# Side-chain swaps in a minibinder against a DUF1871 protein

The target was a DUF1871 domain-containing protein from Bacillaceae.

Target sequence: MEGSSSVSMQRKKEIVNKIINDWDPMGLIAMGAREDRYIVEIEQIVDGLYQTDTVDEFAARIKLCLDYSFSTDFSSITCLQVAVLIWEEVNE

Starting binder sequence: SEVREFLAIFERLAAAAKGPILKALIEQAASAVRKYLAGAGARELKKALTDVWNKLKELRGSFPESEEPHFEEFKEAIADLFYVLSQ

Structure prediction before any mutation:
Amino acid sequence: MEGSSSVSMQRKKEIVNKIINDWDPMGLIAMGAREDRYIVEIEQIVDGLYQTDTVDEFAARIKLCLDYSFSTDFSSITCLQVAVLIWEEVNE
Amino acid sequence: SEVREFLAIFERLAAAAKGPILKALIEQAASAVRKYLAGAGARELKKALTDVWNKLKELRGSFPESEEPHFEEFKEAIADLFYVLSQ
């Protein structure tokens, strides 16, 4: 019904934003860059929550997003660990 | 283009930097941007920027205090360029 999806999306954005910035996969925040430097990736990862049916698919989406954004090979194990943290928080 | 603005920043920083290591890294980033503007793909630019970024992380704290403002501005410009390229 109206509003419920919007509130759920805002909460999902908050969860993904916190977990991705805490992870800081490129060290952008640790090096002193602003915390909004992952916002494009965060939005793509939030979209991935709506586009995947399993945490394994979601982990692959996170890895694909970050590999593309930074032209490097992020750890599949780390991406799965991050996916599980997000998935469990979102699906409680 | 927005990417061309970063070339101007990197060229100015390369001219101002006095230490050979920082200057070489800035020139490496500028060279990658020139190739991109000449038709190379964004993937190649992102790879070059990631390589430079990883070197900056490795060398943090290794530059003289006189180079610190150039290091800080270069670091921020690379982070901004990643943001622009992620659009």

All structures and binding outcomes here were predicted by computation rather than measured.

## Glutamate in place of Arg60

With glutamate in place of the binder's Arg60, predicted binding to the target was greatly impaired. From its loop, the arginine had hydrogen-bonded to the backbone of target Ala30 and rested against target Met31. Glutamate kept the methionine contact but lost the hydrogen bond, and a new contact between binder Trp53 and target Met26 did not compensate. A carboxylate cannot donate to a backbone carbonyl, which probably contributed to the loss.

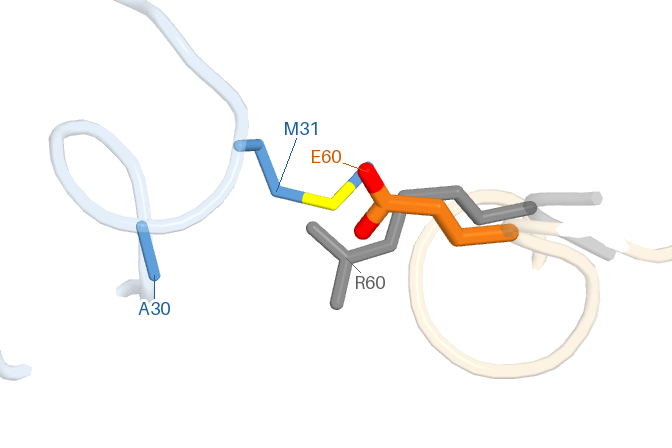
Glutamate in place of Arg60 near target Ala30 and Met31, with the old side chain gray, the new one orange and the target's residues blue. Throughout, dashed lines are the polar contacts of just the one model drawn; the discussion ignores those that don't recur across predictions.

## Tyrosine in place of Asp80

Tyrosine in place of Asp80, on the binder's fourth helix, was predicted to be a large regression from the running best, still the starting design. The aspartate had formed a salt bridge with target Arg37, which a neutral aromatic ring cannot reproduce. The variant could not be placed reliably on the target, so the missing charge pair was only a likely cause.

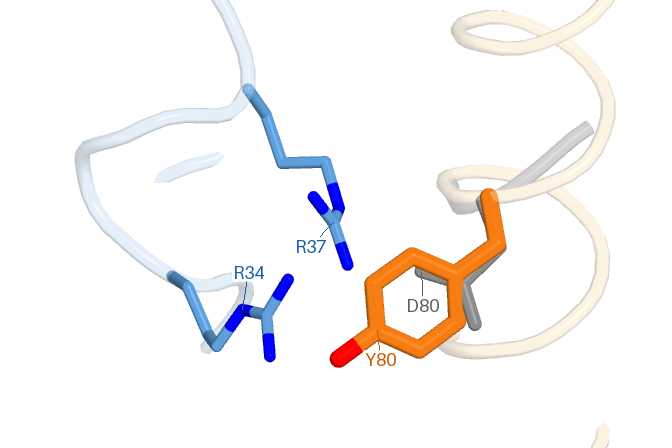
Tyrosine in place of Asp80, laid onto the earlier design's pose, with target Arg34 and Arg37.

## Arginine in place of Lys57

Carrying arginine in place of Lys57, on the binder's third helix, the modelled complex appeared more stable than the running best. Lysine had hydrogen-bonded to the backbone of target Met26 and touched target Met31. Arginine did both and also lay against Met26, while binder Thr50 gained a contact with target Thr72. The broad, flat guanidinium group may have offered more packing surface while remaining a donor. This design became the running best.

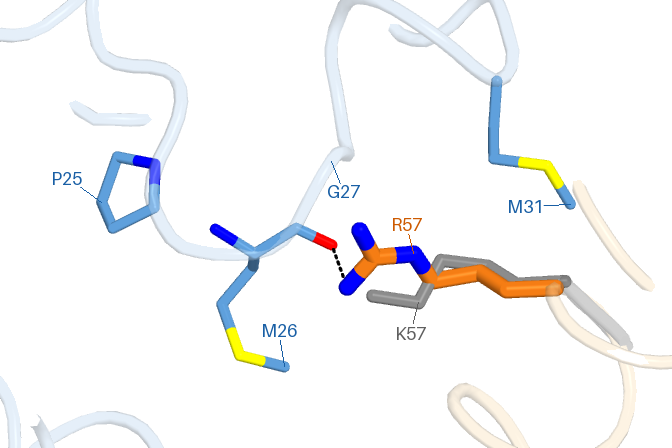
Arginine in place of Lys57, with target Pro25, Met26, Gly27 and Met31.

## Leucine in place of Ala79

For leucine in place of Ala79, on the binder's fourth helix, the computed verdict was a gain. Alanine had only grazed target Leu28, Ala33 and Arg37, whereas leucine reached all three, probably filling a gap with nonpolar surface. Neighboring contacts shifted both ways: binder Glu76 gained in its pairing with target Arg37 and binder Tyr83 in its contact with target Val40, while the losses included the hydrogen bond from binder Ser86 to target Glu41. Leu79 was carried forward alongside Arg57.

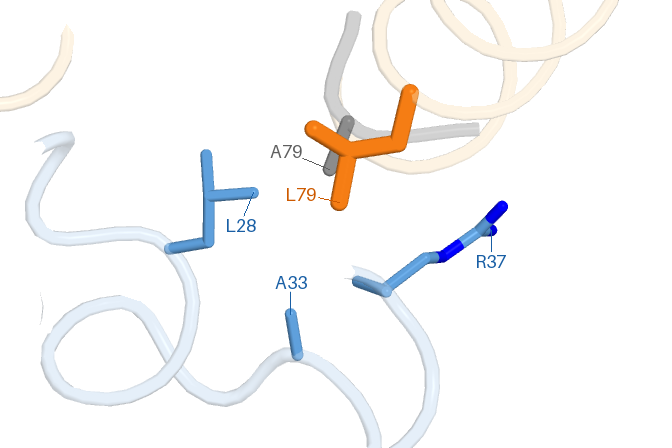
Leucine in place of Ala79, with target Leu28, Ala33 and Arg37.

## Isoleucine in place of Phe71

Predicted binding was essentially preserved with isoleucine in place of Phe71, on the binder's fourth helix. The ring had leaned on target Met31, but isoleucine found no lasting partner. Binder Lys75 also stopped packing against Met31, while binder Glu76 gained a salt bridge with target Arg34. Either these changes offset one another or the ring had contributed little. The running best kept phenylalanine.

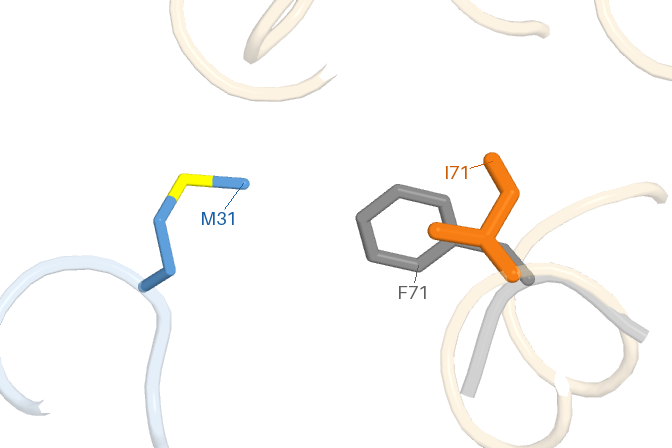
Isoleucine in place of Phe71, with target Met31.

## Glutamate in place of Leu79

Glutamate in place of the binder's Leu79 was a steep predicted regression from the running best. Leucine had sat among target Leu28, Ala33 and Arg37, and without it no dependable arrangement of the complex emerged. Although an arginine was nearby, the cost of burying a carboxylate against mostly nonpolar surface probably outweighed any attraction. Leucine stayed.

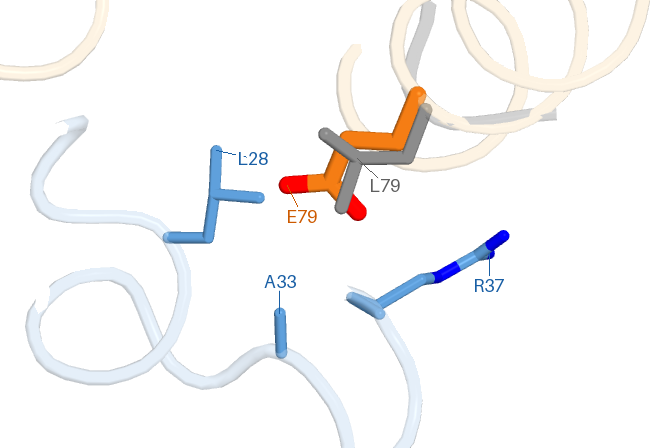
Glutamate in place of Leu79, laid onto the earlier design's pose, with target Leu28, Ala33 and Arg37.

## Leucine in place of Arg60

With leucine in place of the binder's Arg60, the modelled complex appeared far less stable than the running best. Leucine still touched target Met31 but could not hydrogen-bond to the backbone of target Ala30, and binder Phe71 lost its contact with Met31. An acidic and a nonpolar replacement had now fared alike, suggesting that this loop position needed a donor as well as packing.

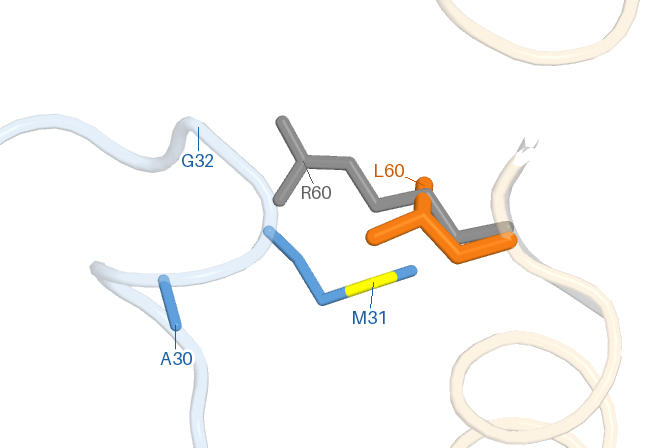
Leucine in place of Arg60, with target Ala30, Met31 and Gly32.

## Leucine in place of Arg57

The computed verdict on leucine in place of the binder's Arg57 was a heavy loss. Arginine had bonded to the backbone of target Met26 and lain against both Met26 and Met31. The variant gave no trustworthy structure for comparison. A nonpolar residue might seem suited to two methionines, but leucine lacks the reach and the donor group shared by lysine and arginine, and these probably mattered more.

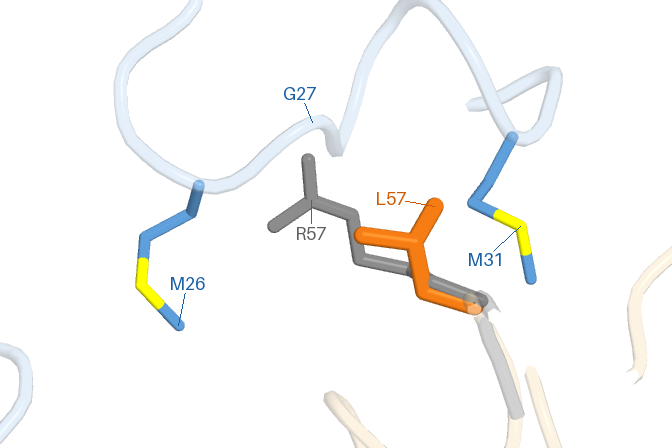
Leucine in place of Arg57, laid onto the earlier design's pose, with target Met26, Gly27 and Met31.

## Leucine in place of Glu76

Predicted binding was severely impaired by leucine in place of Glu76, on the binder's fourth helix. The salt bridge to target Arg37 disappeared, and leucine made no persistent contact of its own. Binder Phe71, Leu79 and Tyr83 also lost their contacts with target Met31, Arg37 and Val40, respectively. The charge pair may therefore have helped seat the whole helix.

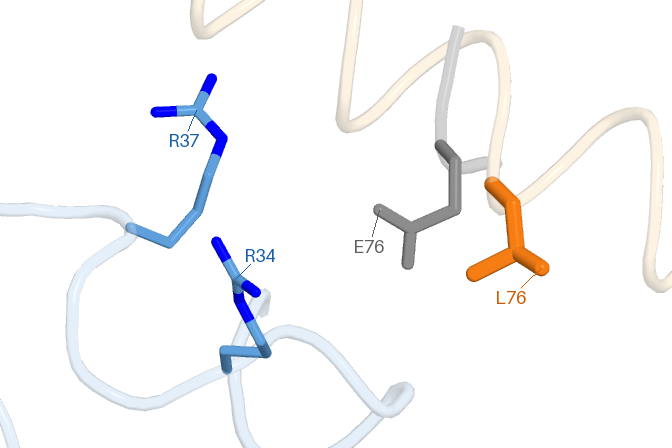
Leucine in place of Glu76, with target Arg34 and Arg37.

## Aspartate in place of Glu76

Aspartate in place of the binder's Glu76 was a predicted regression from the running best, though a smaller one than leucine. The charge remained, yet the bridge to target Arg37 was lost, as was the contact between binder Phe71 and target Met31. Being one methylene shorter, aspartate apparently could not span the distance. Glutamate was retained.

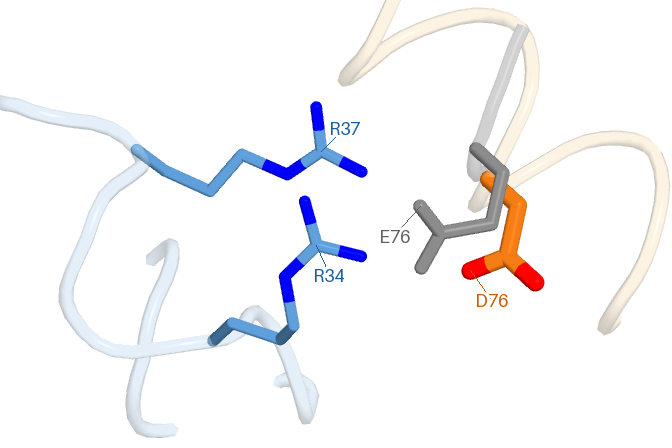
Aspartate in place of Glu76, with target Arg34 and Arg37.

## Proline in place of Trp53

Carrying proline in place of Trp53, on the binder's third helix, the complex was predicted to be much less stable than the running best. Tryptophan had hydrogen-bonded to the backbone of target Met26 and covered target Leu28 and Met31. The variant's position on the target was uncertain. Proline both removes the indole and tends to break helices, so lost contacts could not be separated from possible damage to the fold.

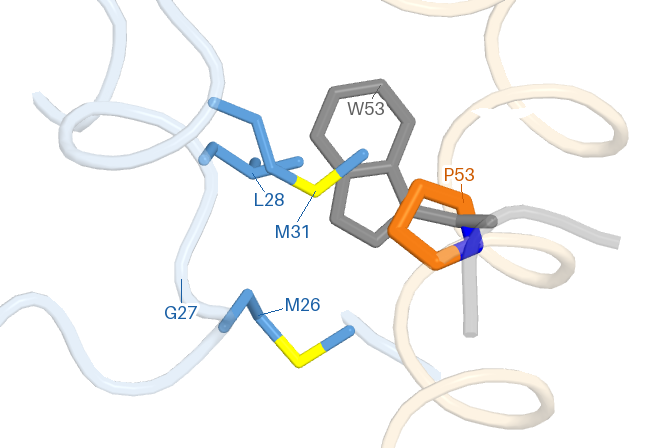
Proline in place of Trp53, with target Met26, Gly27, Leu28 and Met31.

## Asparagine in place of Ser86

For asparagine in place of Ser86, near the end of the binder's fourth helix, the predicted verdict was a gain. In the running best, serine had only touched target Val40. Asparagine instead met target Ser69 and hydrogen-bonded to its backbone, plausibly because the longer amide reached a partner that the hydroxyl could not. Asn86 joined Arg57 and Leu79 in the running best.

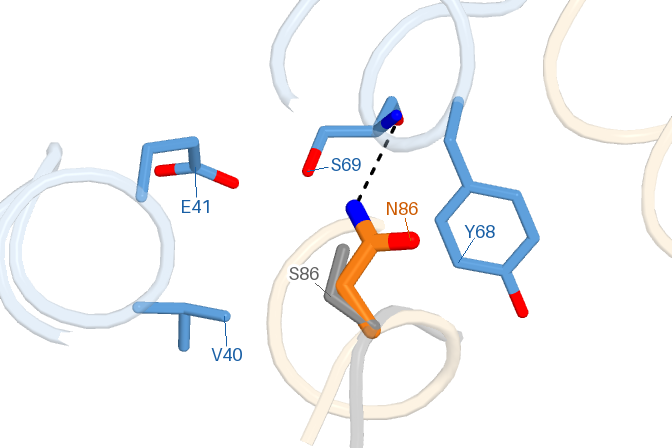
Asparagine in place of Ser86, with target Val40, Glu41, Tyr68 and Ser69.

## Methionine in place of Lys46

With methionine in place of Lys46, on the binder's third helix, predicted binding was sharply impaired. Lysine's hydrogen bond to the backbone of target Tyr68 gave way to packing against target Phe70 and Ser71. Binder Arg43 took over the bond to Tyr68, but farther away binder Glu76 lost its bridge to target Arg37, and binder Leu79 traded that arginine for target Ala33. The lysine may have held the binder in register, although the local contacts alone did not explain so large a loss.

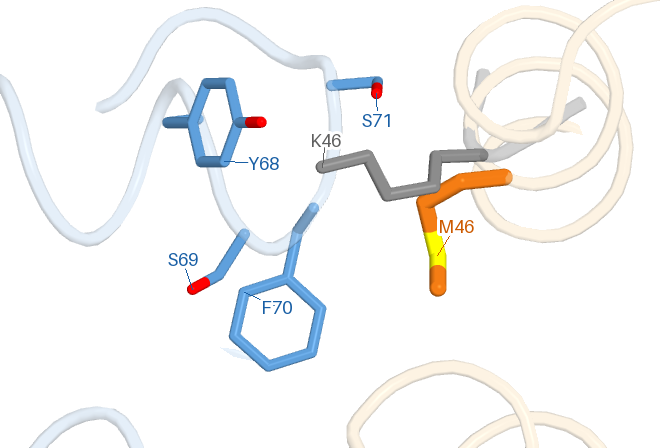
Methionine in place of Lys46, with target Tyr68, Ser69, Phe70 and Ser71.

## Glutamine in place of Arg43

Glutamine in place of Arg43, on the binder's third helix, brought no appreciable predicted change from the running best. Both residues bonded to target Ser71 through their own backbone. Glutamine also rested on target Tyr68 and hydrogen-bonded to its main chain, but these additions gave no evident benefit, and the swap was not kept.

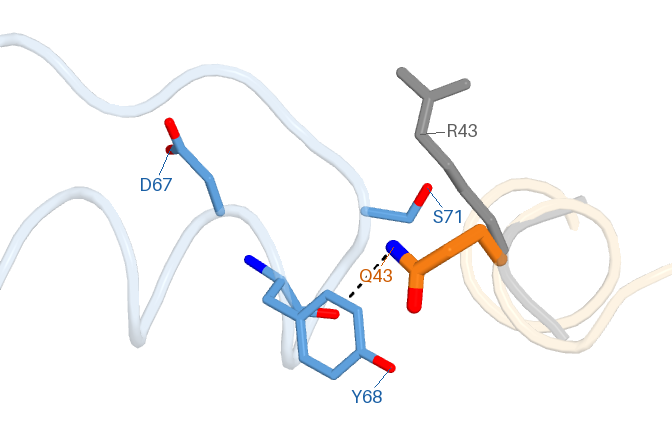
Glutamine in place of Arg43, with target Asp67, Tyr68 and Ser71.

## Serine in place of Arg43

The computed verdict on serine in place of the binder's Arg43 was neutral. The backbone bond to target Ser71 persisted, and the hydroxyl added another to the same residue. Three quite different side chains had performed about equally, suggesting that this position acted chiefly through its main chain. Arginine remained.

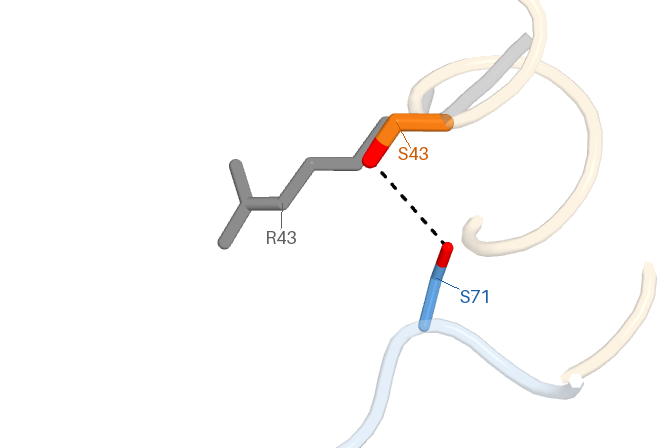
Serine in place of Arg43, with target Ser71.

## Tryptophan in place of Asp80

Binding was predicted to be greatly impaired by tryptophan in place of the binder's Asp80. The salt bridge to target Arg37 vanished, and the indole found no settled contact. The binder also shifted on the target, and its Thr50 parted from target Thr72. Bulk may have contributed, but the loss of negative charge, shared with tyrosine, was the simpler explanation.

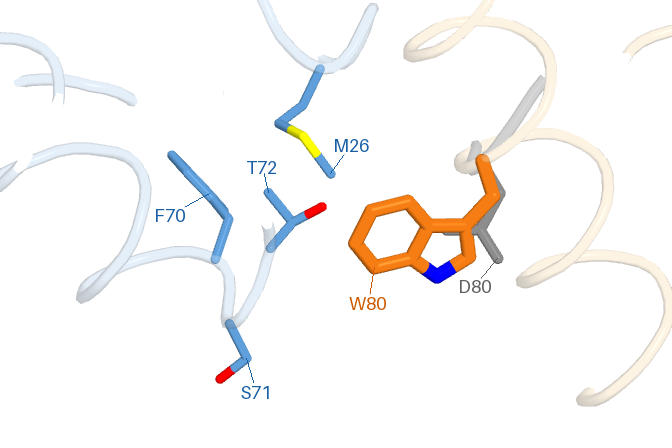
Tryptophan in place of Asp80, with the old binder laid onto the new pose and target Met26, Phe70, Ser71 and Thr72 drawn.

## Lysine in place of Asp80

Lysine in place of the binder's Asp80 was a large predicted regression from the running best. It made no consistent contact with the target, and binder Thr50 again lost target Thr72. A positive charge could not pair with target Arg37 and may have repelled it. All three replacements at this position pointed to a need for the carboxylate.

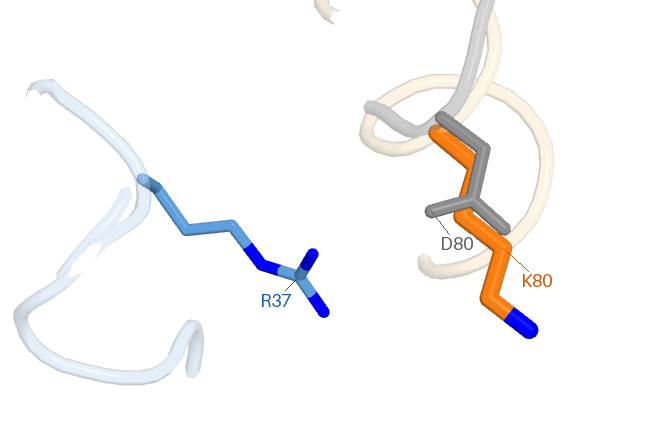
Lysine in place of Asp80, with target Arg37.

## The final design and the target's preferences

The best design overall carried arginine in place of Lys57, leucine in place of Ala79 and asparagine in place of Ser86. It was predicted to bind far better than the starting design, and its interface was modelled with confidence.

Final binder sequence: SEVREFLAIFERLAAAAKGPILKALIEQAASAVRKYLAGAGARELKKALTDVWNKLRELRGSFPESEEPHFEEFKEAILDLFYVLNQ

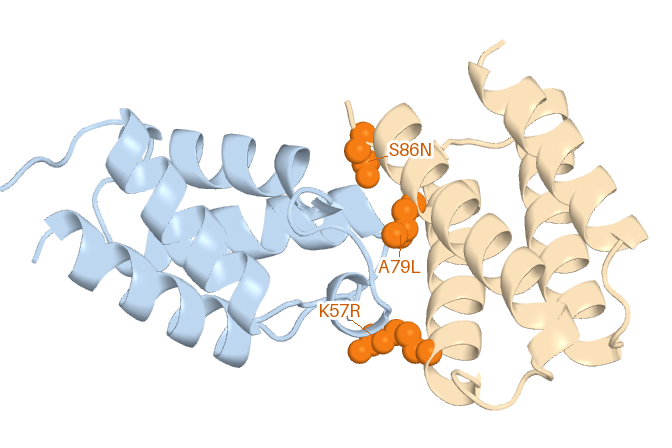
The whole final complex, with the target pale blue, the binder pale orange and the side chains that differ from the start as orange spheres.

Along the target's stretch from Met26 to Met31, the predictions favored side chains that combined packing with a hydrogen bond to the backbone: tryptophan at binder position 53 and arginine at 57 and 60. Around target Arg37, they favored two acids, a glutamate at binder position 76 for its reach and an aspartate at 80, with a nonpolar leucine at 79 between them. Near target Tyr68 and Ser69, they favored hydrogen-bonding partners for the backbone, lysine at binder position 46 and asparagine at 86. Binder Thr50, Lys75, Phe82 and Tyr83 also made contact but were never varied, while positions 43 and 71 tolerated the swaps tried.

The predictions disfavored exchanging the donors at binder positions 46, 57 and 60 for nonpolar side chains, placing an acid at 60 or 79, putting proline at 53, shortening the acid at 76, or removing either negative charge that faced target Arg37.